# Shaping a nanobody against a bacterial HEPN domain protein

The target was a bacterial HEPN domain-containing protein, with this sequence: MNVQHRDLAAGRWQSFPLMVQLANVGSEVERALVWRAKNNSEYSRLALERALELLGLTISDPRHRHRLAELTRLREVLLDYFVGDNQFGSTDSNWRNYFYGFSYAAALIRQAAEKS

Its binding site was a largely helical surface, with aromatic and aliphatic side chains among polar and charged ones. The binder was a nanobody (VHH) of 122 residues, which began as: ELQLVESGGGLVQAGGSLTVSCAASGRTSSIAVMAWSRQAPGKERELVAGIVSSGLILYADTVKGRFTISRDNAKNTLYLQMNSLKPEDTAMYYCAAIPRDPVNPRRYSSYWGQGTQVTVSG

Co-folded model of the target and the binder:
Amino acid sequence: MNVQHRDLAAGRWQSFPLMVQLANVGSEVERALVWRAKNNSEYSRLALERALELLGLTISDPRHRHRLAELTRLREVLLDYFVGDNQFGSTDSNWRNYFYGFSYAAALIRQAAEKS
Amino acid sequence: ELQLVESGGGLVQAGGSLTVSCAASGRTSSIAVMAWSRQAPGKERELVAGIVSSGLILYADTVKGRFTISRDNAKNTLYLQMNSLKPEDTAMYYCAAIPRDPVNPRRYSSYWGQGTQVTVSG
Repeated sequence: MNVQHRDLAAGRWQSFPLMVQLANVGSEVERALVWRAKNNSEYSRLALERALELLGLTISDPRHRHRLAELTRLREVLLDYFVGDNQFGSTDSNWRNYFYGFSYAAALIRQAAEKS
Repeated sequence: ELQLVESGGGLVQAGGSLTVSCAASGRTSSIAVMAWSRQAPGKERELVAGIVSSGLILYADTVKGRFTISRDNAKNTLYLQMNSLKPEDTAMYYCAAIPRDPVNPRRYSSYWGQGTQVTVSG
């Protein structure tokens, strides 16, 4: 699910659980990977910028303070991969595998609420 | 068809520990995620912890550091070890799973057990 600027201005992002927030970051990272594979560096960069914006909001969310080291490390490794020298040795597969777990978790969260 | 059966619920005093189990049977060969959710009376059902087939583990903030999820793949059994239990943890605990769909991997069809009651007194 893409979060629009209007939703962010209204503070809606901080109403989402962490797994939903990270699933949305993952959607933008997937778009960045797809556009880069198609040699469209401009669209890849725009998707990465959206991913980093969302991750910045997640890092700033006080509910996740106990995970701050994990979240800032995620930002560091993303930047290393897309913009830096890939010193951490990430691959497209690593990123897809990492983020698809949050997509399944987000689906379970939604479906649990529907069971209420 | 995938079937999930929870067990191990019961009464426990605040500060105590309890482990609940979920046995999966039927079509268990390609489960993408297994998870525990809980529902207290008058409240929405909420995800507590999940484990993805890759080994990635997720916890709700309210239980992190107190609860441990694990999975025995040989027995197709999911566990939730609950420590430092509080009255707020009182709920029906449900096991859930989403199998990977070989035709459409974005199909998120969930299967749910009947639940096991955990009651924390004091």

All structures and binding effects described here were inferred by computation, and none was measured. Residues are numbered sequentially along each chain, without an antibody numbering scheme.

At the start, the binder's CDR1 and CDR3 loops met target Tyr104 and Leu108, while CDR2 lay against target Met19, Gly101 and Phe102. The framework extended the interface to target Ala112, Lys115 and Ser116. Each candidate carried one swap, made in the best design so far and compared with it.

## CDR3 and CDR2 along the Tyr104 helix

The first candidate changed binder Ile98 to Tyr in CDR3, and it was predicted to bind the target far worse. The isoleucine had rested against target Tyr104 and Leu108, whereas the variant could not be placed reliably on the target. A long, rigid ring probably did not fit a space suited to a compact aliphatic group.

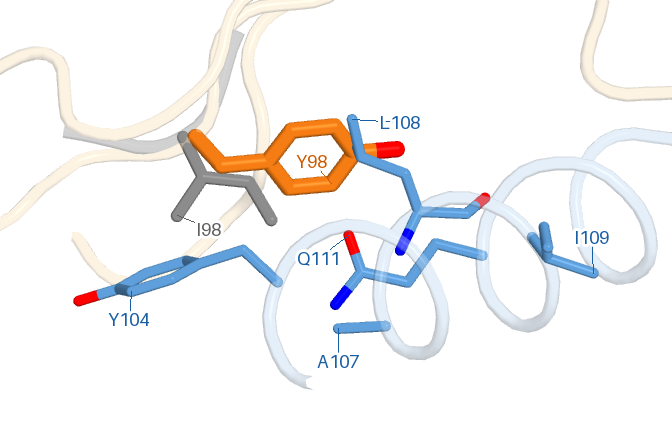
Binder Ile98 to Tyr, laid onto the earlier pose near target Tyr104 and Leu108, with the old side chain gray, the new one orange and target residues blue. The close-ups each come from a single predicted structure, whose polar contacts are dashed; the text follows the consensus of the predictions, so the two can differ.

Carrying Val52 to Leu in CDR2, the binder was essentially unchanged in predicted binding. Both side chains touched target Gly101, so the extra carbon found no new partner. Valine stayed.

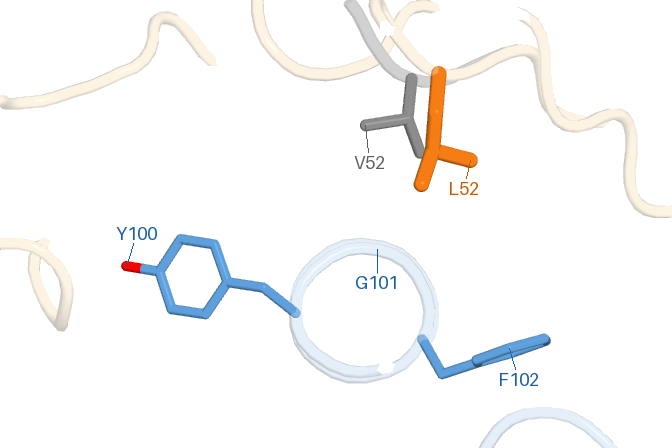
Binder Val52 to Leu beside target Tyr100, Gly101 and Phe102.

Ser110 to Glu, in the binder's CDR3, was expected to make a far poorer binder. Serine had formed a hydrogen bond with target Gln111, and the glutamate variant had no dependable binding geometry. A small hydroxyl can bond at close range, where a longer, charged side chain may have been too crowded or too shielded from water.

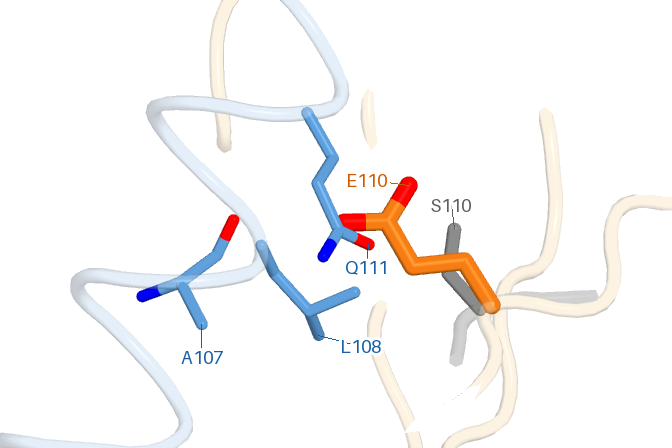
Binder Ser110 to Glu, laid onto the earlier pose near target Ala107, Leu108 and Gln111.

Introduced into the binder's CDR3, Pro105 to Leu produced no net change in computed binding. The backbone hydrogen bond to target Tyr104 survived, and leucine added a contact with target Tyr100. That contact may have been offset by the loss of proline's stiffness, and the swap was not kept.

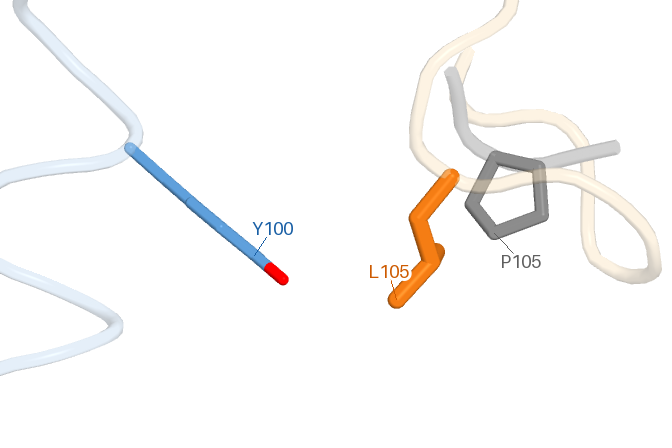
Binder Pro105 to Leu beside target Tyr100.

As a variant of the starting design, Ile98 to Gln was a weaker binder in the prediction. It gave no trustworthy arrangement to compare with isoleucine's packing on target Tyr104 and Leu108. Since glutamine and tyrosine both bring a polar group and a different shape, this CDR3 position seemed to prefer a compact hydrocarbon.

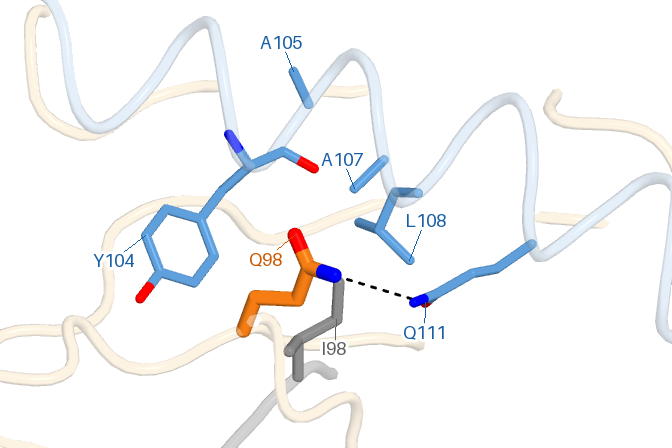
Binder Ile98 to Gln among target Tyr104, Ala107 and Leu108.

## Around target Phe102 and Tyr100

By the model's reckoning, the candidate with Leu56 to Phe in CDR2 was a far stronger binder. Leucine had reached only target Phe102, while phenylalanine also met target Met19, Leu22, Arg67 and Glu70. The broad ring appeared to fill a hollow between separate stretches of the target chain. Elsewhere, binder Ala32 and Ser53 came against target Tyr100, and binder Tyr108 gained a hydrogen bond to target Ser103. This became the best design so far.

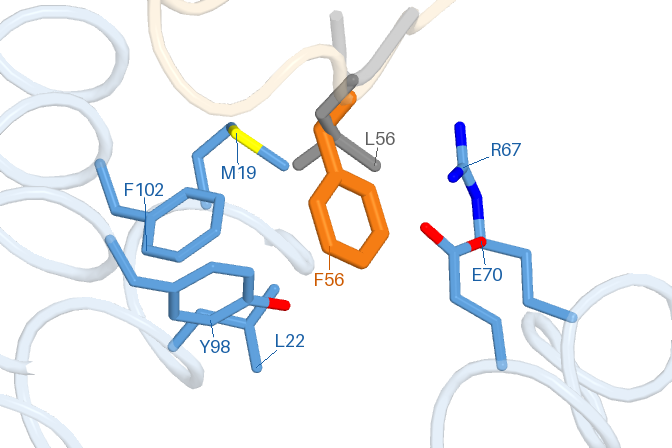
Binder Leu56 to Phe, with the old binder laid onto the new pose, among target Met19, Leu22, Arg67, Glu70 and Phe102.

The next candidate changed binder Arg100 to Pro in CDR3, and it was predicted to bind far worse. Arginine had lain against target Tyr100 and Tyr104, but proline reached only Tyr104. Target Tyr100 also lost its contacts with binder Ala32 and Ser53, including a hydrogen bond to the serine. It met binder Pro105 and Arg106 instead, which apparently did not compensate.

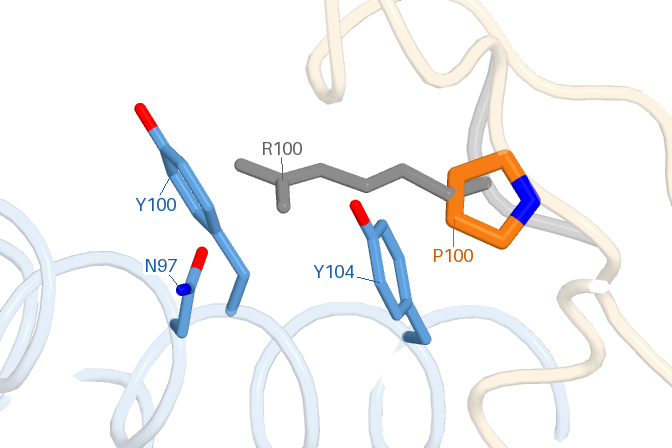
Binder Arg100 to Pro near target Asn97, Tyr100 and Tyr104.

With Ala32 to Val in CDR1, the binder was severely impaired in modelled binding. Alanine's methyl group had sat against target Tyr100 and Tyr104, and with valine no convincing complex emerged. There was probably too little room beside those rings for a branched side chain.

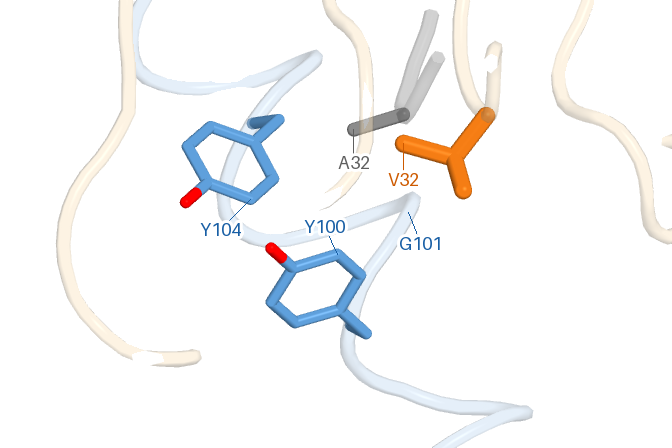
Binder Ala32 to Val beside target Tyr100, Gly101 and Tyr104.

Arg100 to Val in the binder was expected to give much poorer binding than the best design so far. The variant's placement was too uncertain for its contacts to be read. Arginine's long chain and flat guanidinium group can lie along aromatic rings, and a short, branched valine presumably could not do the same for target Tyr100 and Tyr104.

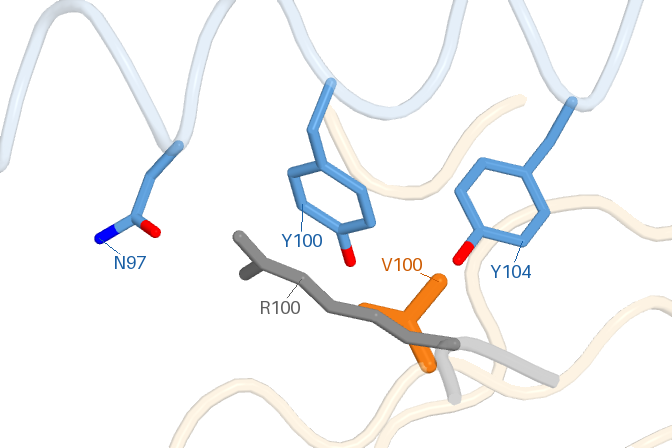
Binder Arg100 to Val, laid onto the earlier pose near target Asn97, Tyr100 and Tyr104.

## CDR2 from target Tyr98 to Met19

Introduced into the best design so far, Ser54 to Gly produced a large loss in predicted binding. This CDR2 serine had touched target Tyr98, whereas glycine made no lasting contact. Binder Ser53 also lost its hydrogen bond to target Tyr100, and binder Leu47 and Arg100 parted from target Leu108 and Tyr104, respectively. Although some contacts formed elsewhere, glycine's flexibility may have unsettled the loop and shifted the binder.

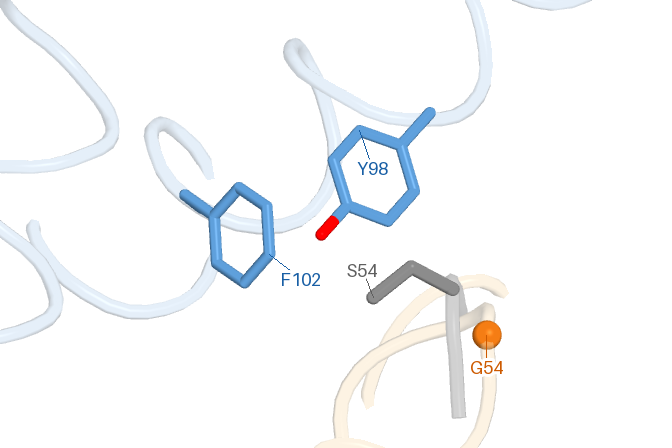
Binder Ser54 to Gly near target Tyr98 and Phe102.

The variant with Leu58 to Glu, also in CDR2, was computed to be a stronger binder. Leucine had touched only target Met19. Glutamate lay against target Pro17, Leu18 and Met19 and formed hydrogen bonds to the backbone of the latter two. These residues begin a helix, where backbone NH groups lack their usual partners, so the carboxylate plausibly capped the helix end. Binder Val52 also gained contact with target Met19, while some packing was lost, including that of binder Ser54 on target Tyr98. Glu58 was carried forward with Phe56.

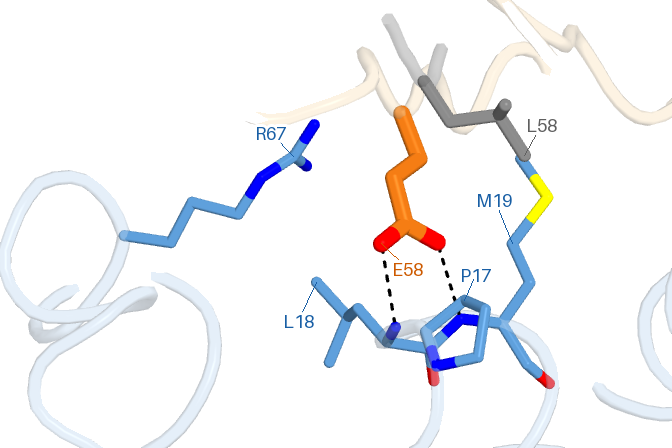
Binder Leu58 to Glu beside target Pro17, Leu18, Met19 and Arg67.

When binder Phe56 was changed to Tyr, the candidate was predicted to bind worse. Tyrosine kept most of the ring's neighbours, added contact with target Glu70 and formed a hydrogen bond to target Arg67, but it no longer touched target Leu22. The new bond perhaps failed to repay the lost nonpolar packing and the cost of taking a hydroxyl out of water.

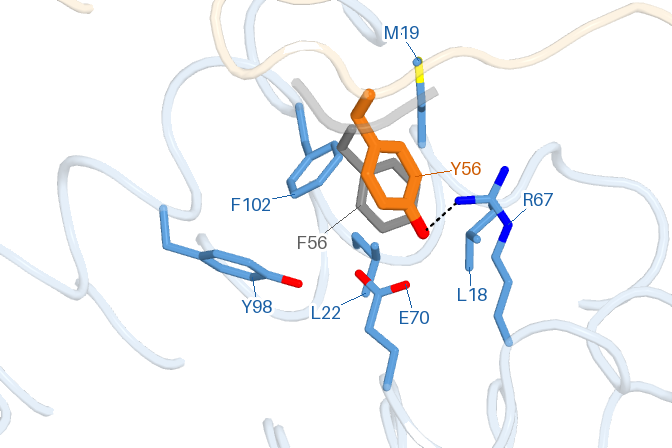
Binder Phe56 to Tyr among target Leu18, Met19, Leu22, Arg67, Glu70 and Phe102.

## The helix face from target Tyr100 to Leu108

Carrying Val33 to Ile in CDR1, the binder was about level with the best design so far in modelled binding. Either residue sat against target Tyr104, Ala105 and Leu108. The added carbon seemed to be tolerated without contributing, and valine was retained.

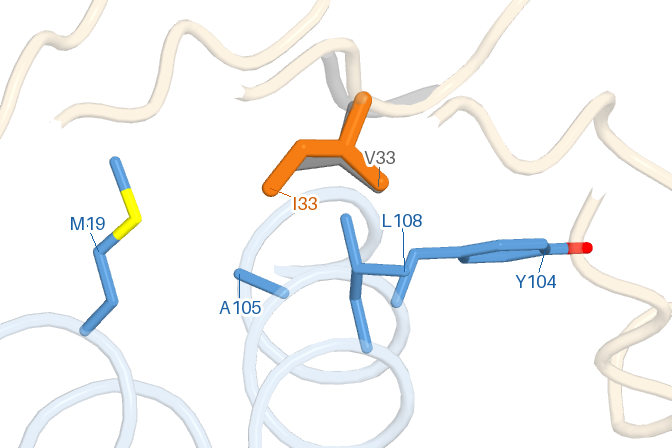
Binder Val33 to Ile near target Tyr104, Ala105 and Leu108.

Binder Arg100 to Pro, now in the design containing Glu58, was expected to bind on par with the best design so far. As before, proline kept target Tyr104, while target Tyr100 lost binder Ala32 and Ser53 and gained binder Pro105. This time binder Trp112 also formed a hydrogen bond to target Gln111. The contacts did not clearly explain why such similar changes had cost so much earlier, though anchoring by Glu58 may have made the arginine less important. Arginine stayed.

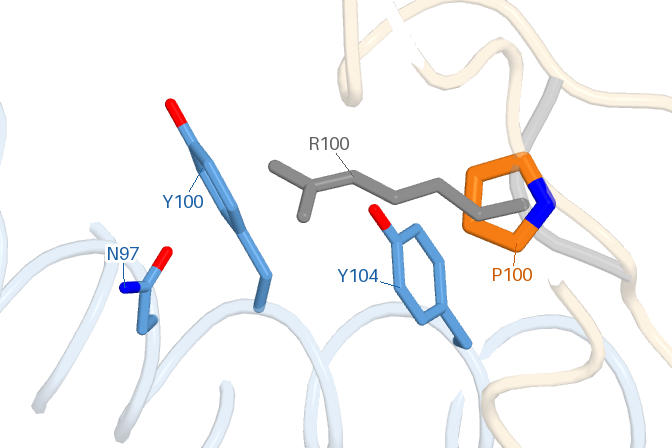
Binder Arg100 to Pro beside target Asn97, Tyr100 and Tyr104.

As a variant of the best design so far, Ala96 to Leu was a far weaker binder in the prediction. This alanine, at the base of CDR3, had touched target Leu108, and the leucine variant found no reliable fit. The target's own leucine probably filled the space already, leaving room for little more than a methyl group.

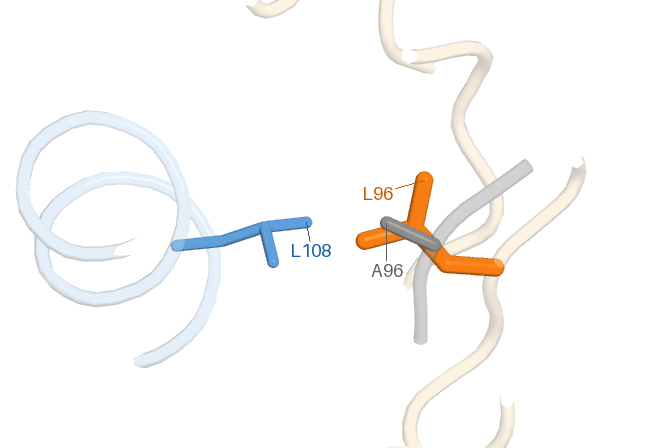
Binder Ala96 to Leu opposite target Leu108.

The model rated the candidate with Val33 to Leu a far weaker binder. Leucine still met target Tyr104, Ala105 and Leu108, so its own contacts did not explain the drop. Elsewhere, binder Ala32 and Ser53 lost their hold on target Tyr100 and binder Ile98 left target Ala107, although new hydrogen bonds formed to target Tyr100 and Ser103. Valine and isoleucine both branch at the beta carbon, while leucine branches one carbon farther out, a shape that may have displaced the neighbouring loops.

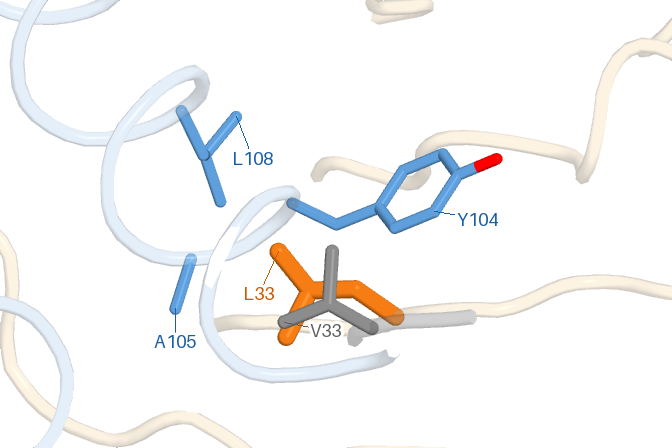
Binder Val33 to Leu against target Tyr104, Ala105 and Leu108.

Binder Val52 to Leu, this time alongside Phe56 and Glu58, was predicted to bind the target better. Both valine and leucine touched target Met19, Gly101 and Phe102, and binder Ala32 lost contact with target Tyr100, so no new partner accounted for the gain. The same swap had been neutral when this position reached only target Gly101. The other CDR2 changes may have seated the loop where a larger side chain could pack more snugly. Leucine was kept.

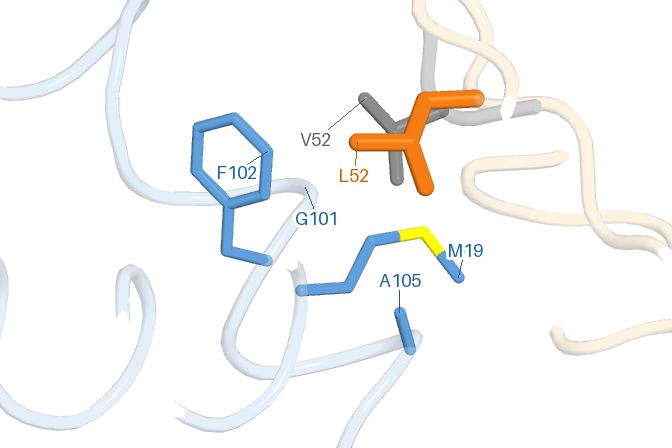
Binder Val52 to Leu among target Met19, Gly101, Phe102 and Ala105.

## The whole interface

The best design overall combined Leu56 to Phe, Leu58 to Glu and Val52 to Leu, all in CDR2, and was predicted to bind far better than the start. Its sequence was: ELQLVESGGGLVQAGGSLTVSCAASGRTSSIAVMAWSRQAPGKERELVAGILSSGFIEYADTVKGRFTISRDNAKNTLYLQMNSLKPEDTAMYYCAAIPRDPVNPRRYSSYWGQGTQVTVSG

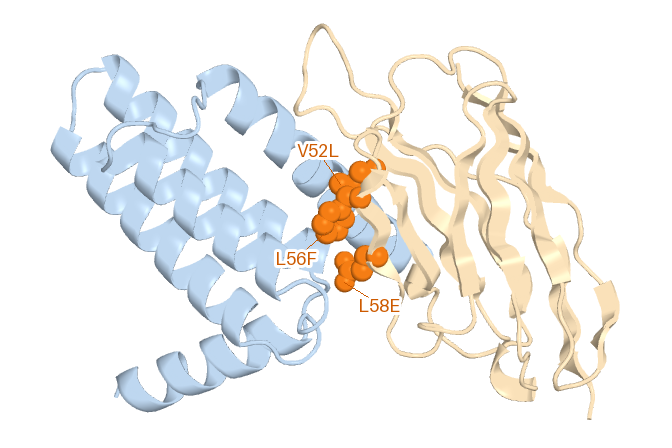
The whole final complex, with the target pale blue, the binder pale orange and the side chains that differ from the start shown as orange spheres.

In CDR2, the predictions favored a nonpolar aromatic ring at binder position 56, against target Leu18, Met19, Leu22, Arg67 and Phe102, with phenylalanine preferred to both leucine and tyrosine. They favored glutamate at position 58, within reach of the backbone of target Leu18 and Met19. With those two present, they preferred leucine to valine at position 52.

Along the target's Tyr104 helix, the predictions favored keeping a close fit: alanine at binder positions 32 and 96, a beta-branched valine or isoleucine at 33, isoleucine at 98, and a small polar serine at 110 facing target Gln111. Arginine was the safest choice at binder position 100, where proline matched it in only one setting and valine fared badly. The changes to avoid in the binder were extra bulk at 32 or 96, leucine at 33, tyrosine or glutamine at 98, glutamate at 110 and glycine at 54.